Stepwise redesign of a three-helix minibinder against a universal stress protein

The target was a universal stress protein from Gammaproteobacteria, a member of a widespread family linked to survival under stress; the chain studied may be one domain of it. The binder was an 87-residue minibinder.

Target sequence: MAEYKNVLVALDVCDDNNEIITRAASLSGSAANLRLIHMVEPIYYPENYMGGLSIDLQEKSIEFARQELRHAAIKFQIPEQNCHVNLGKASSGVHAFAREHSCDLVVIGSHGKHGLQLLLGSTATAILHGANCDVLAVRIAD

Starting binder sequence: DEERRERLRYMRQFLRDFMDRFYYRFLNRYRRRNGYFDKKSKEGKELYSALEKAEKAIEDGDFEKAEELIEELFELLIAMFRKLRKR

The binder addressed a target helix running from Y49 to H71, together with the loops beside it. The helix offered apolar side chains (Y49, M50, L53, L57, F64) interspersed with charged ones (D56, K60, E68). The loops added an acidic patch at D12, D15 and D16 and a stretch from E41 to P46. In the starting design, helix 1 of the binder supplied most of the contacts. Its F14, F18, F22 and F26 lay along the apolar surface, while R25, R29 and R32 faced the acidic loop. Helix 3 completed the interface through residues such as E71, F74, I78 and F81. Structures and outcomes alike were computed: variants were judged by how good their interfaces were predicted to be, and no affinity was measured. Each step below was compared with the reference, meaning the best design up to that point.

The first step was F14->A, which was expected to weaken binding. In the reference, the binder's F14 sat in helix 1 against target residues Y45, L53, I55 and L57. A14 kept only Y45, and the modelled pose shifted. The binder's F22 also lost L57 and S61, although it gained F64. The likely reason is size: a methyl group cannot fill the space of a phenyl ring. F14 was retained.

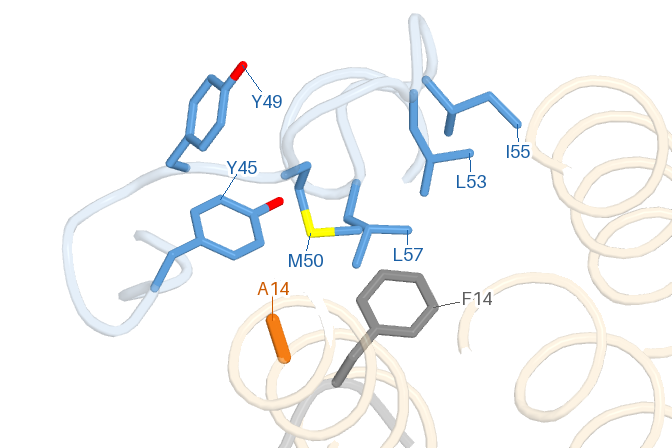
The F14->A replacement in close-up, with the old side chain in gray, the new one in orange and target residues Y45, Y49, M50, L53, I55 and L57 in blue. Throughout, dashed lines are the polar contacts of just the one model drawn; the description keeps to bonds found in a majority of the models.

The next step was M11->F. Per the model, binding moved sharply downward relative to the reference. M11, one helical turn before F14, had made only slight contact with the target's Y49 and L53. F11 touched both more fully and added Y45, but the pose shifted, and the binder's F14 lost L53 and I55. The larger ring may have crowded its surroundings, so that local gains came at the expense of established contacts. M11 was retained.

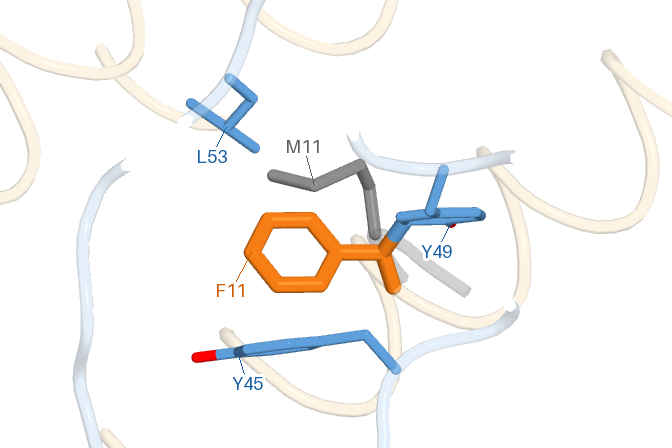
M11->F with the old binder laid onto the new pose, shown beside target residues Y45, Y49 and L53.

Given F26->Y, the variant was expected to fall short of the reference in binding the target. F26, towards the end of helix 1, had rested on the target's C14 and F64. Y26 kept C14 but lost F64, again with a shifted pose. The binder's F14 lost L53 and I55 as well, while R85 gained a hydrogen bond to the backbone of V13. The added hydroxyl plausibly suited this apolar contact less well than a plain ring. F26 was retained.

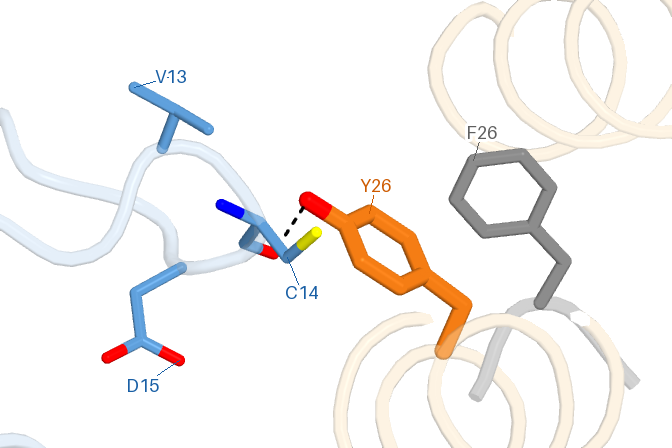
F26->Y with the old binder laid onto the new pose, shown beside target residues V13, C14 and D15.

With F74->L, predicted binding improved over the reference. This residue lay in helix 3, where both the original phenylalanine and the new leucine rested on the target's K60. No other contact changed, so the contacts do not explain the gain. Leucine is smaller and still apolar, which was evidently compatible with this position in the model. L74 was carried forward into the new reference.

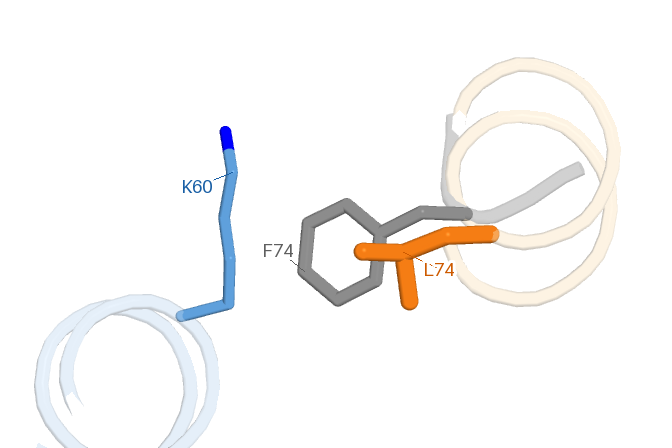
The F74->L replacement in close-up, with target residue K60.

The computed ranking of E71->R against the target placed it above the reference. E71, also in helix 3, had touched I55. R71 instead formed a salt bridge with the target's D56, hydrogen-bonded to the backbone of G51 and lay against L53. The pose shifted, bringing the binder's M11 onto M50 and giving R7 a hydrogen bond to the backbone of Y49, although F22 lost K60. Reversing the charge probably helped by providing a partner for D56. R71 was carried forward.

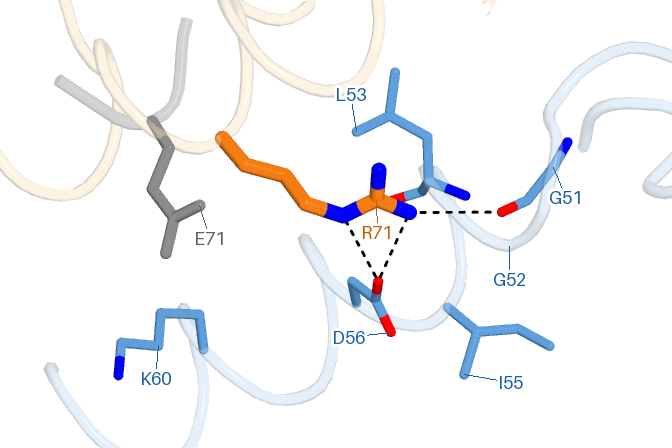
The E71->R replacement in close-up, with target residues G51, G52, L53, I55, D56 and K60.

E67->L was expected to weaken binding. E67, one turn before R71 in helix 3, had made only marginal contact with the target's Y49, M50, G51 and L53. L67 settled more firmly against M50 and L53, and no other contact was lost. The contacts therefore do not account for the predicted decline; they show only that added apolar contact was not sufficient here. E67 was retained.

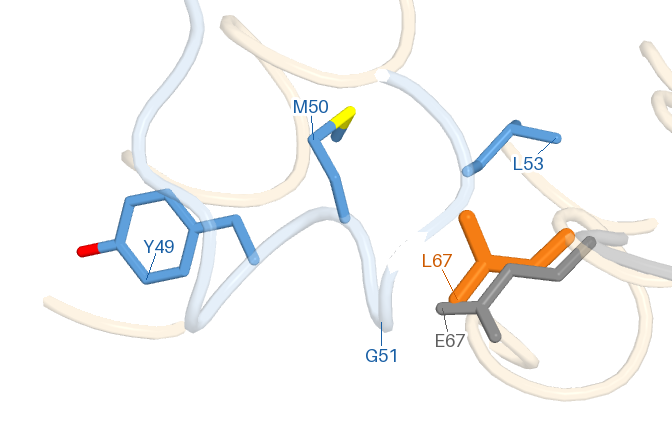
The E67->L replacement in close-up, with target residues Y49, M50, G51 and L53.

The following step combined R7->K/R25->L. Per the model, binding after this pair moved far downward relative to the reference. In helix 1, R7 had hydrogen-bonded to the backbone of the target's Y49 and lain against its ring; K7 kept only the latter contact. R25 had formed a salt bridge with D12 and touched C14, whereas L25 held no stable contact. Loss of the positive charge facing D12 is a plausible contributor, but the step did not separate the two replacements. Both arginines were retained.

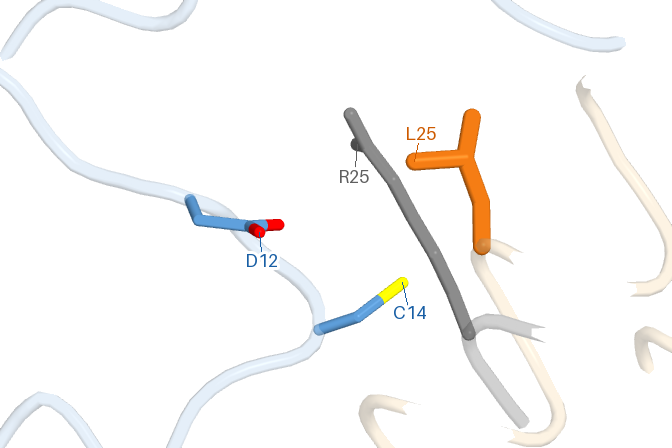
The R25->L replacement in close-up, with target residues D12 and C14.

Given F14->Y, the variant was expected to fall short of the reference in binding the target. By this stage F14 touched the target's I43, Y45, M50, L53, S54 and L57, and its backbone hydrogen-bonded to Y45. Y14 gained a side-chain hydrogen bond to the backbone of I55 but lost I43, S54 and the backbone bond to Y45. The binder's R21 also lost its hydrogen bond to the backbone of P42. A polar hydroxyl in a largely apolar pocket probably cost more than its new bond returned. F14 was retained.

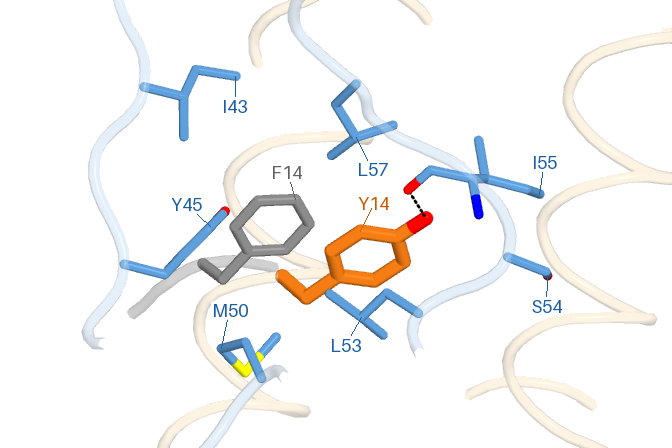
The F14->Y replacement in close-up, with target residues I43, Y45, M50, L53, S54, I55 and L57.

With M11->Y, predicted binding held about steady against the reference. M11 now lay against the target's M50. Y11 kept that contact, added Y49 and hydrogen-bonded to the Y49 backbone. In exchange, the binder's R7 lost its own bond to that backbone, and R71 lost its bond to the backbone of G51. The gains and losses may simply have offset one another. M11 was retained.

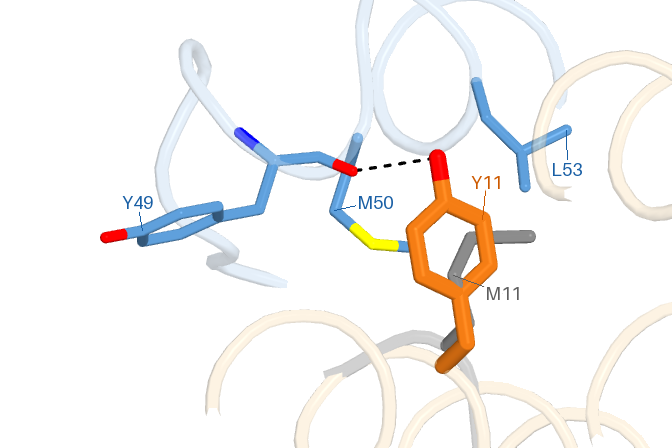
The M11->Y replacement in close-up, with target residues Y49, M50 and L53.

The computed ranking of R21->K against the target placed it below the reference. R21, in the middle of helix 1, had hydrogen-bonded to the backbone of the target's E41 and P42 while touching E41 and I43. K21 kept only I43, and the binder's R71 lost its bond to the G51 backbone. Lysine carries the same charge but has fewer hydrogen-bonding groups, which probably explains why it could not replace arginine at this loop. R21 was retained.

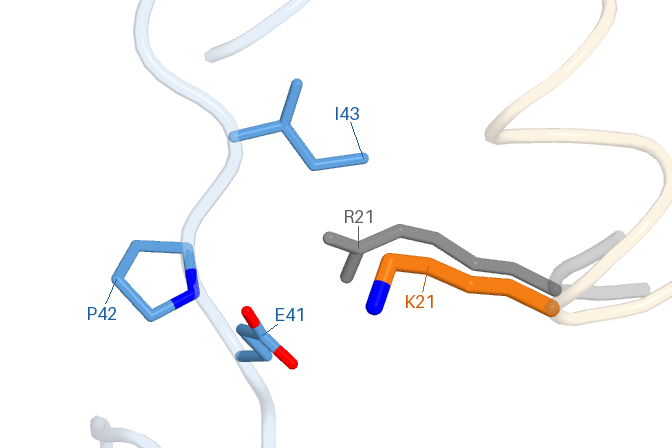
The R21->K replacement in close-up, with target residues E41, P42 and I43.

The step R7->W/R33->D was expected to weaken binding by a wide margin. W7 reached the target's Y45, P46 and Y49 and hydrogen-bonded to the backbone of Y44, in place of R7's bond to the backbone of Y49. R33, near the end of helix 1, had formed a salt bridge with D16; D33 held no stable contact. The pose shifted, and the binder's R21 lost its hold on E41 and P42. Placing a negative charge near D16 was probably unfavorable, but the share due to each replacement remains unknown. R7 and R33 were retained.

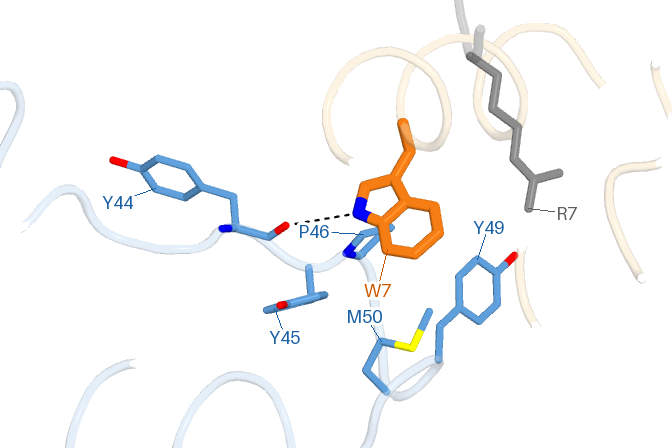
R7->W with the old binder laid onto the new pose, shown beside target residues Y44, Y45, P46, Y49 and M50.

The next step paired R25->K/I78->F. Per the model, binding moved upward relative to the reference. K25 preserved both the salt bridge with the target's D12 and the contact with C14. F78, in helix 3, touched K60 and F64 just as I78 had. Elsewhere, the binder's F22 gained C14 and lost S61. Keeping the positive charge at position 25 and an apolar side chain at 78 was compatible with the gain, but neither replacement can be credited alone. K25 and F78 were both carried forward.

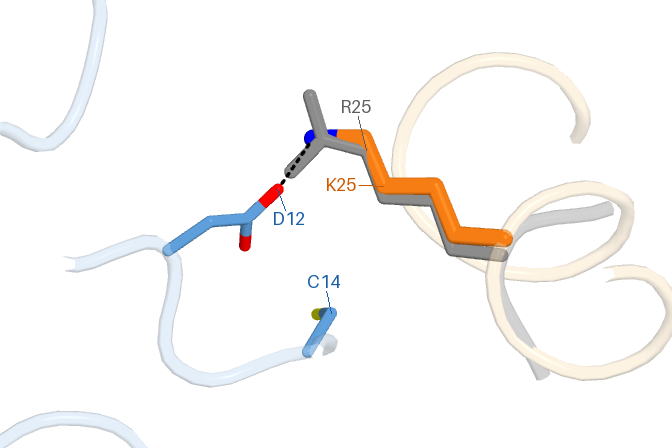
The R25->K replacement in close-up, with target residues D12 and C14.

Given F18->V, the variant was expected to roughly equal the reference in binding the target. F18, one turn after F14 in helix 1, had rested on the target's L57, and V18 only grazed it. The binder's E3 gained a contact with Y49. The phenylalanine had touched just one target residue, which may be why a smaller apolar side chain cost so little. F18 was retained.

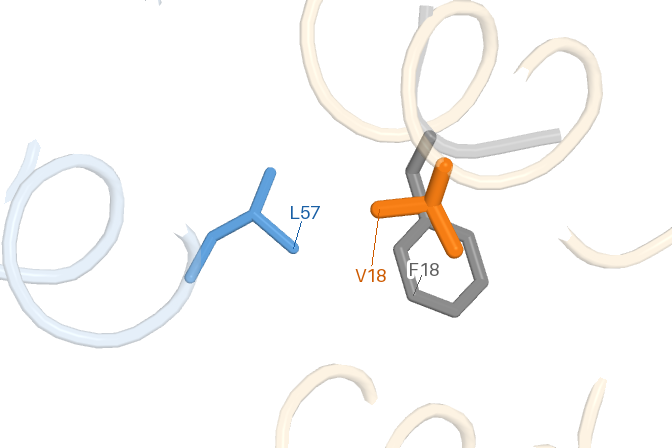
The F18->V replacement in close-up, with target residue L57.

With E6->I, predicted binding was about the same as that of the reference. E6, near the start of helix 1, had lain against the ring of the target's Y49, and I6 did likewise. No other contact changed. The charge of E6 had no partner on the target in this pose, so its removal plausibly mattered little. E6 was retained.

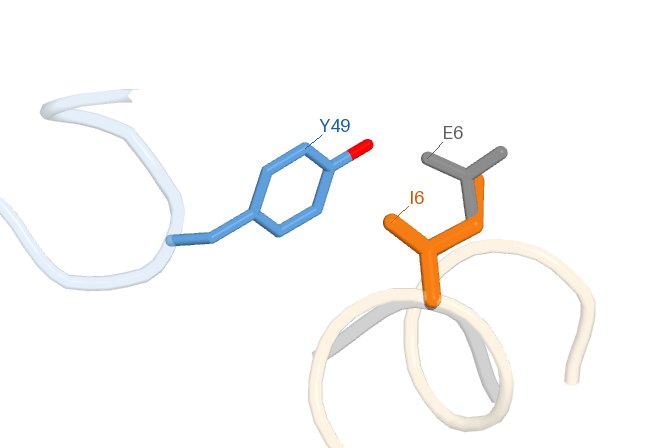
The E6->I replacement in close-up, with target residue Y49.

The computed ranking of R9->G against the target placed it about level with the reference. Neither R9 nor G9 held a stable contact with the target, and nothing changed elsewhere, which fits the neutral prediction. Glycine generally disfavors helices, however, so the result does not establish that the binder's fold would be unaffected. R9 was retained.

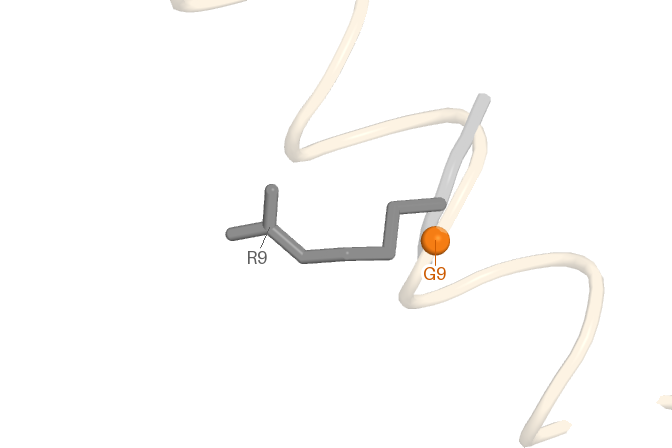
The R9->G replacement in close-up, with no target residue close enough to be drawn.

R32->E was expected to weaken binding. R32, late in helix 1, had formed a salt bridge with the target's D15 and touched H111. E32 lost both and only skimmed A141 and D142. The binder's R29 and R33 also lost their salt bridges with D16, and F22 lost L57. A negative side chain beside an acidic loop would be expected to be repelled, which fits the predicted decline. R32 was retained.

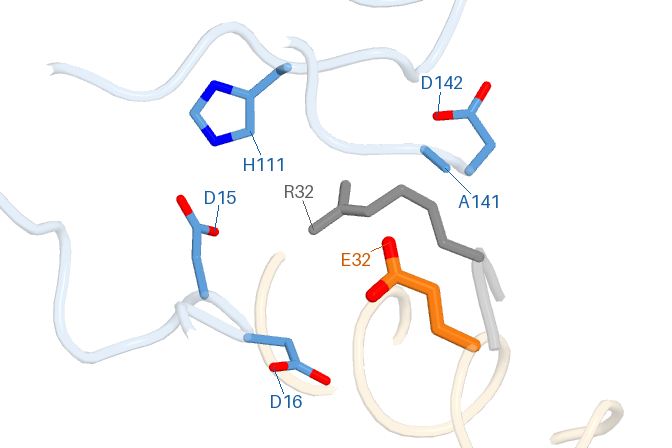
The R32->E replacement in close-up, with target residues D15, D16, H111, A141 and D142.

The next step was F78->W. Per the model, binding moved far downward relative to the reference. W78 touched the same two target residues as F78, K60 and F64. Nearby, however, the binder's L74 lost K60, and R32 lost H111. The bulk of the indole may have been too great for this part of helix 3, though the few contacts lost hardly account for so large a predicted drop. F78 was retained.

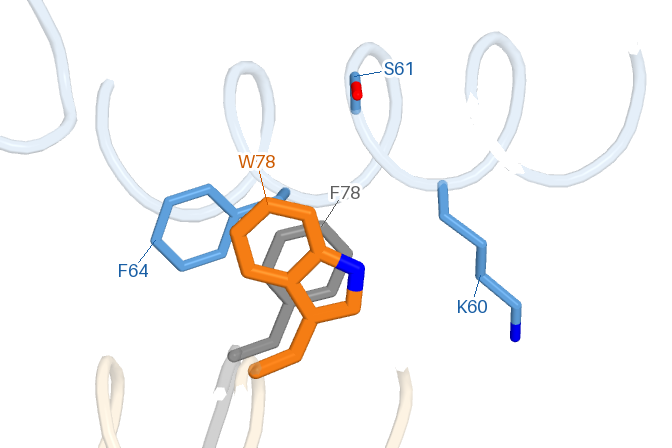
The F78->W replacement in close-up, with target residues K60, S61 and F64.

Given D17->N, the variant was expected to come out about equal to the reference in binding the target. D17, in helix 1, had only skimmed I43 and Y45, and N17 only skimmed Y45. The binder's F22 lost C14 and L57, and R71 lost the G51 backbone, while F78 gained S61. Those losses might have suggested a decline, so the contacts do not fully explain the neutral prediction. D17 was retained.

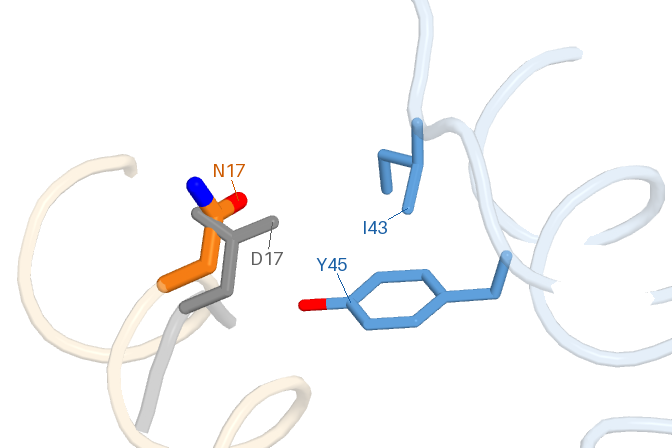
The D17->N replacement in close-up, with target residues I43 and Y45.

The best design overall was therefore the reference that had stood since the R25->K/I78->F step. It carried four replacements relative to the start, F74->L, E71->R, R25->K and I78->F, and was predicted to bind far better than the starting design.

Final binder sequence: DEERRERLRYMRQFLRDFMDRFYYKFLNRYRRRNGYFDKKSKEGKELYSALEKAEKAIEDGDFEKAEELIRELLELLFAMFRKLRKR

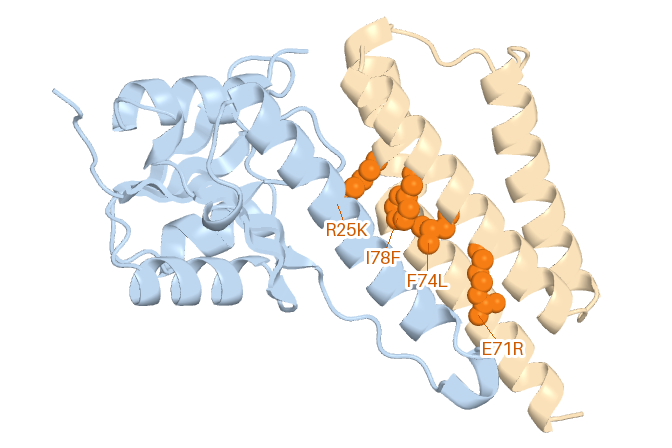
The whole final complex, with the target in pale blue, the binder in pale orange and the side chains that differ from the start as orange spheres.

Taken together, the predictions favored a binder that matched an apolar helix face on one side and an acidic loop on the other. Against Y45, M50, L53 and L57, position 14 called for a phenylalanine: alanine was too small and tyrosine brought an unhelpful hydroxyl. Position 26, facing C14 and F64, likewise favored phenylalanine over tyrosine. In helix 3, leucine was preferred to phenylalanine at 74. Phenylalanine was accepted at 78 as part of a favorable pair, whereas tryptophan there was strongly disfavored.

Around D12, D15 and D16, the predictions favored positive side chains. Arginine at 32 was clearly preferred to glutamate, and lysine served at 25, although the evidence at 25 and 33 came only from paired replacements. Arginine at 71 suited D56 and the backbone of G51. At 21, arginine was favored over lysine because charge alone did not secure the backbone of E41 and P42. Arginine at 7 also remained the safer choice, with the same reservation about paired evidence.

Positions 6, 9, 17 and 18 tolerated the single replacements tried and appear to offer room for other requirements, such as stability. Position 11 was less predictable, accepting tyrosine but not phenylalanine, in different reference designs. The predictions advise against negative charge beside the acidic loop, polar groups in the apolar pocket and oversized rings at tightly packed positions. They also caution against counting new contacts as gains in themselves: leucine at 67 and phenylalanine at 11 both added contacts locally, yet both were predicted to weaken binding.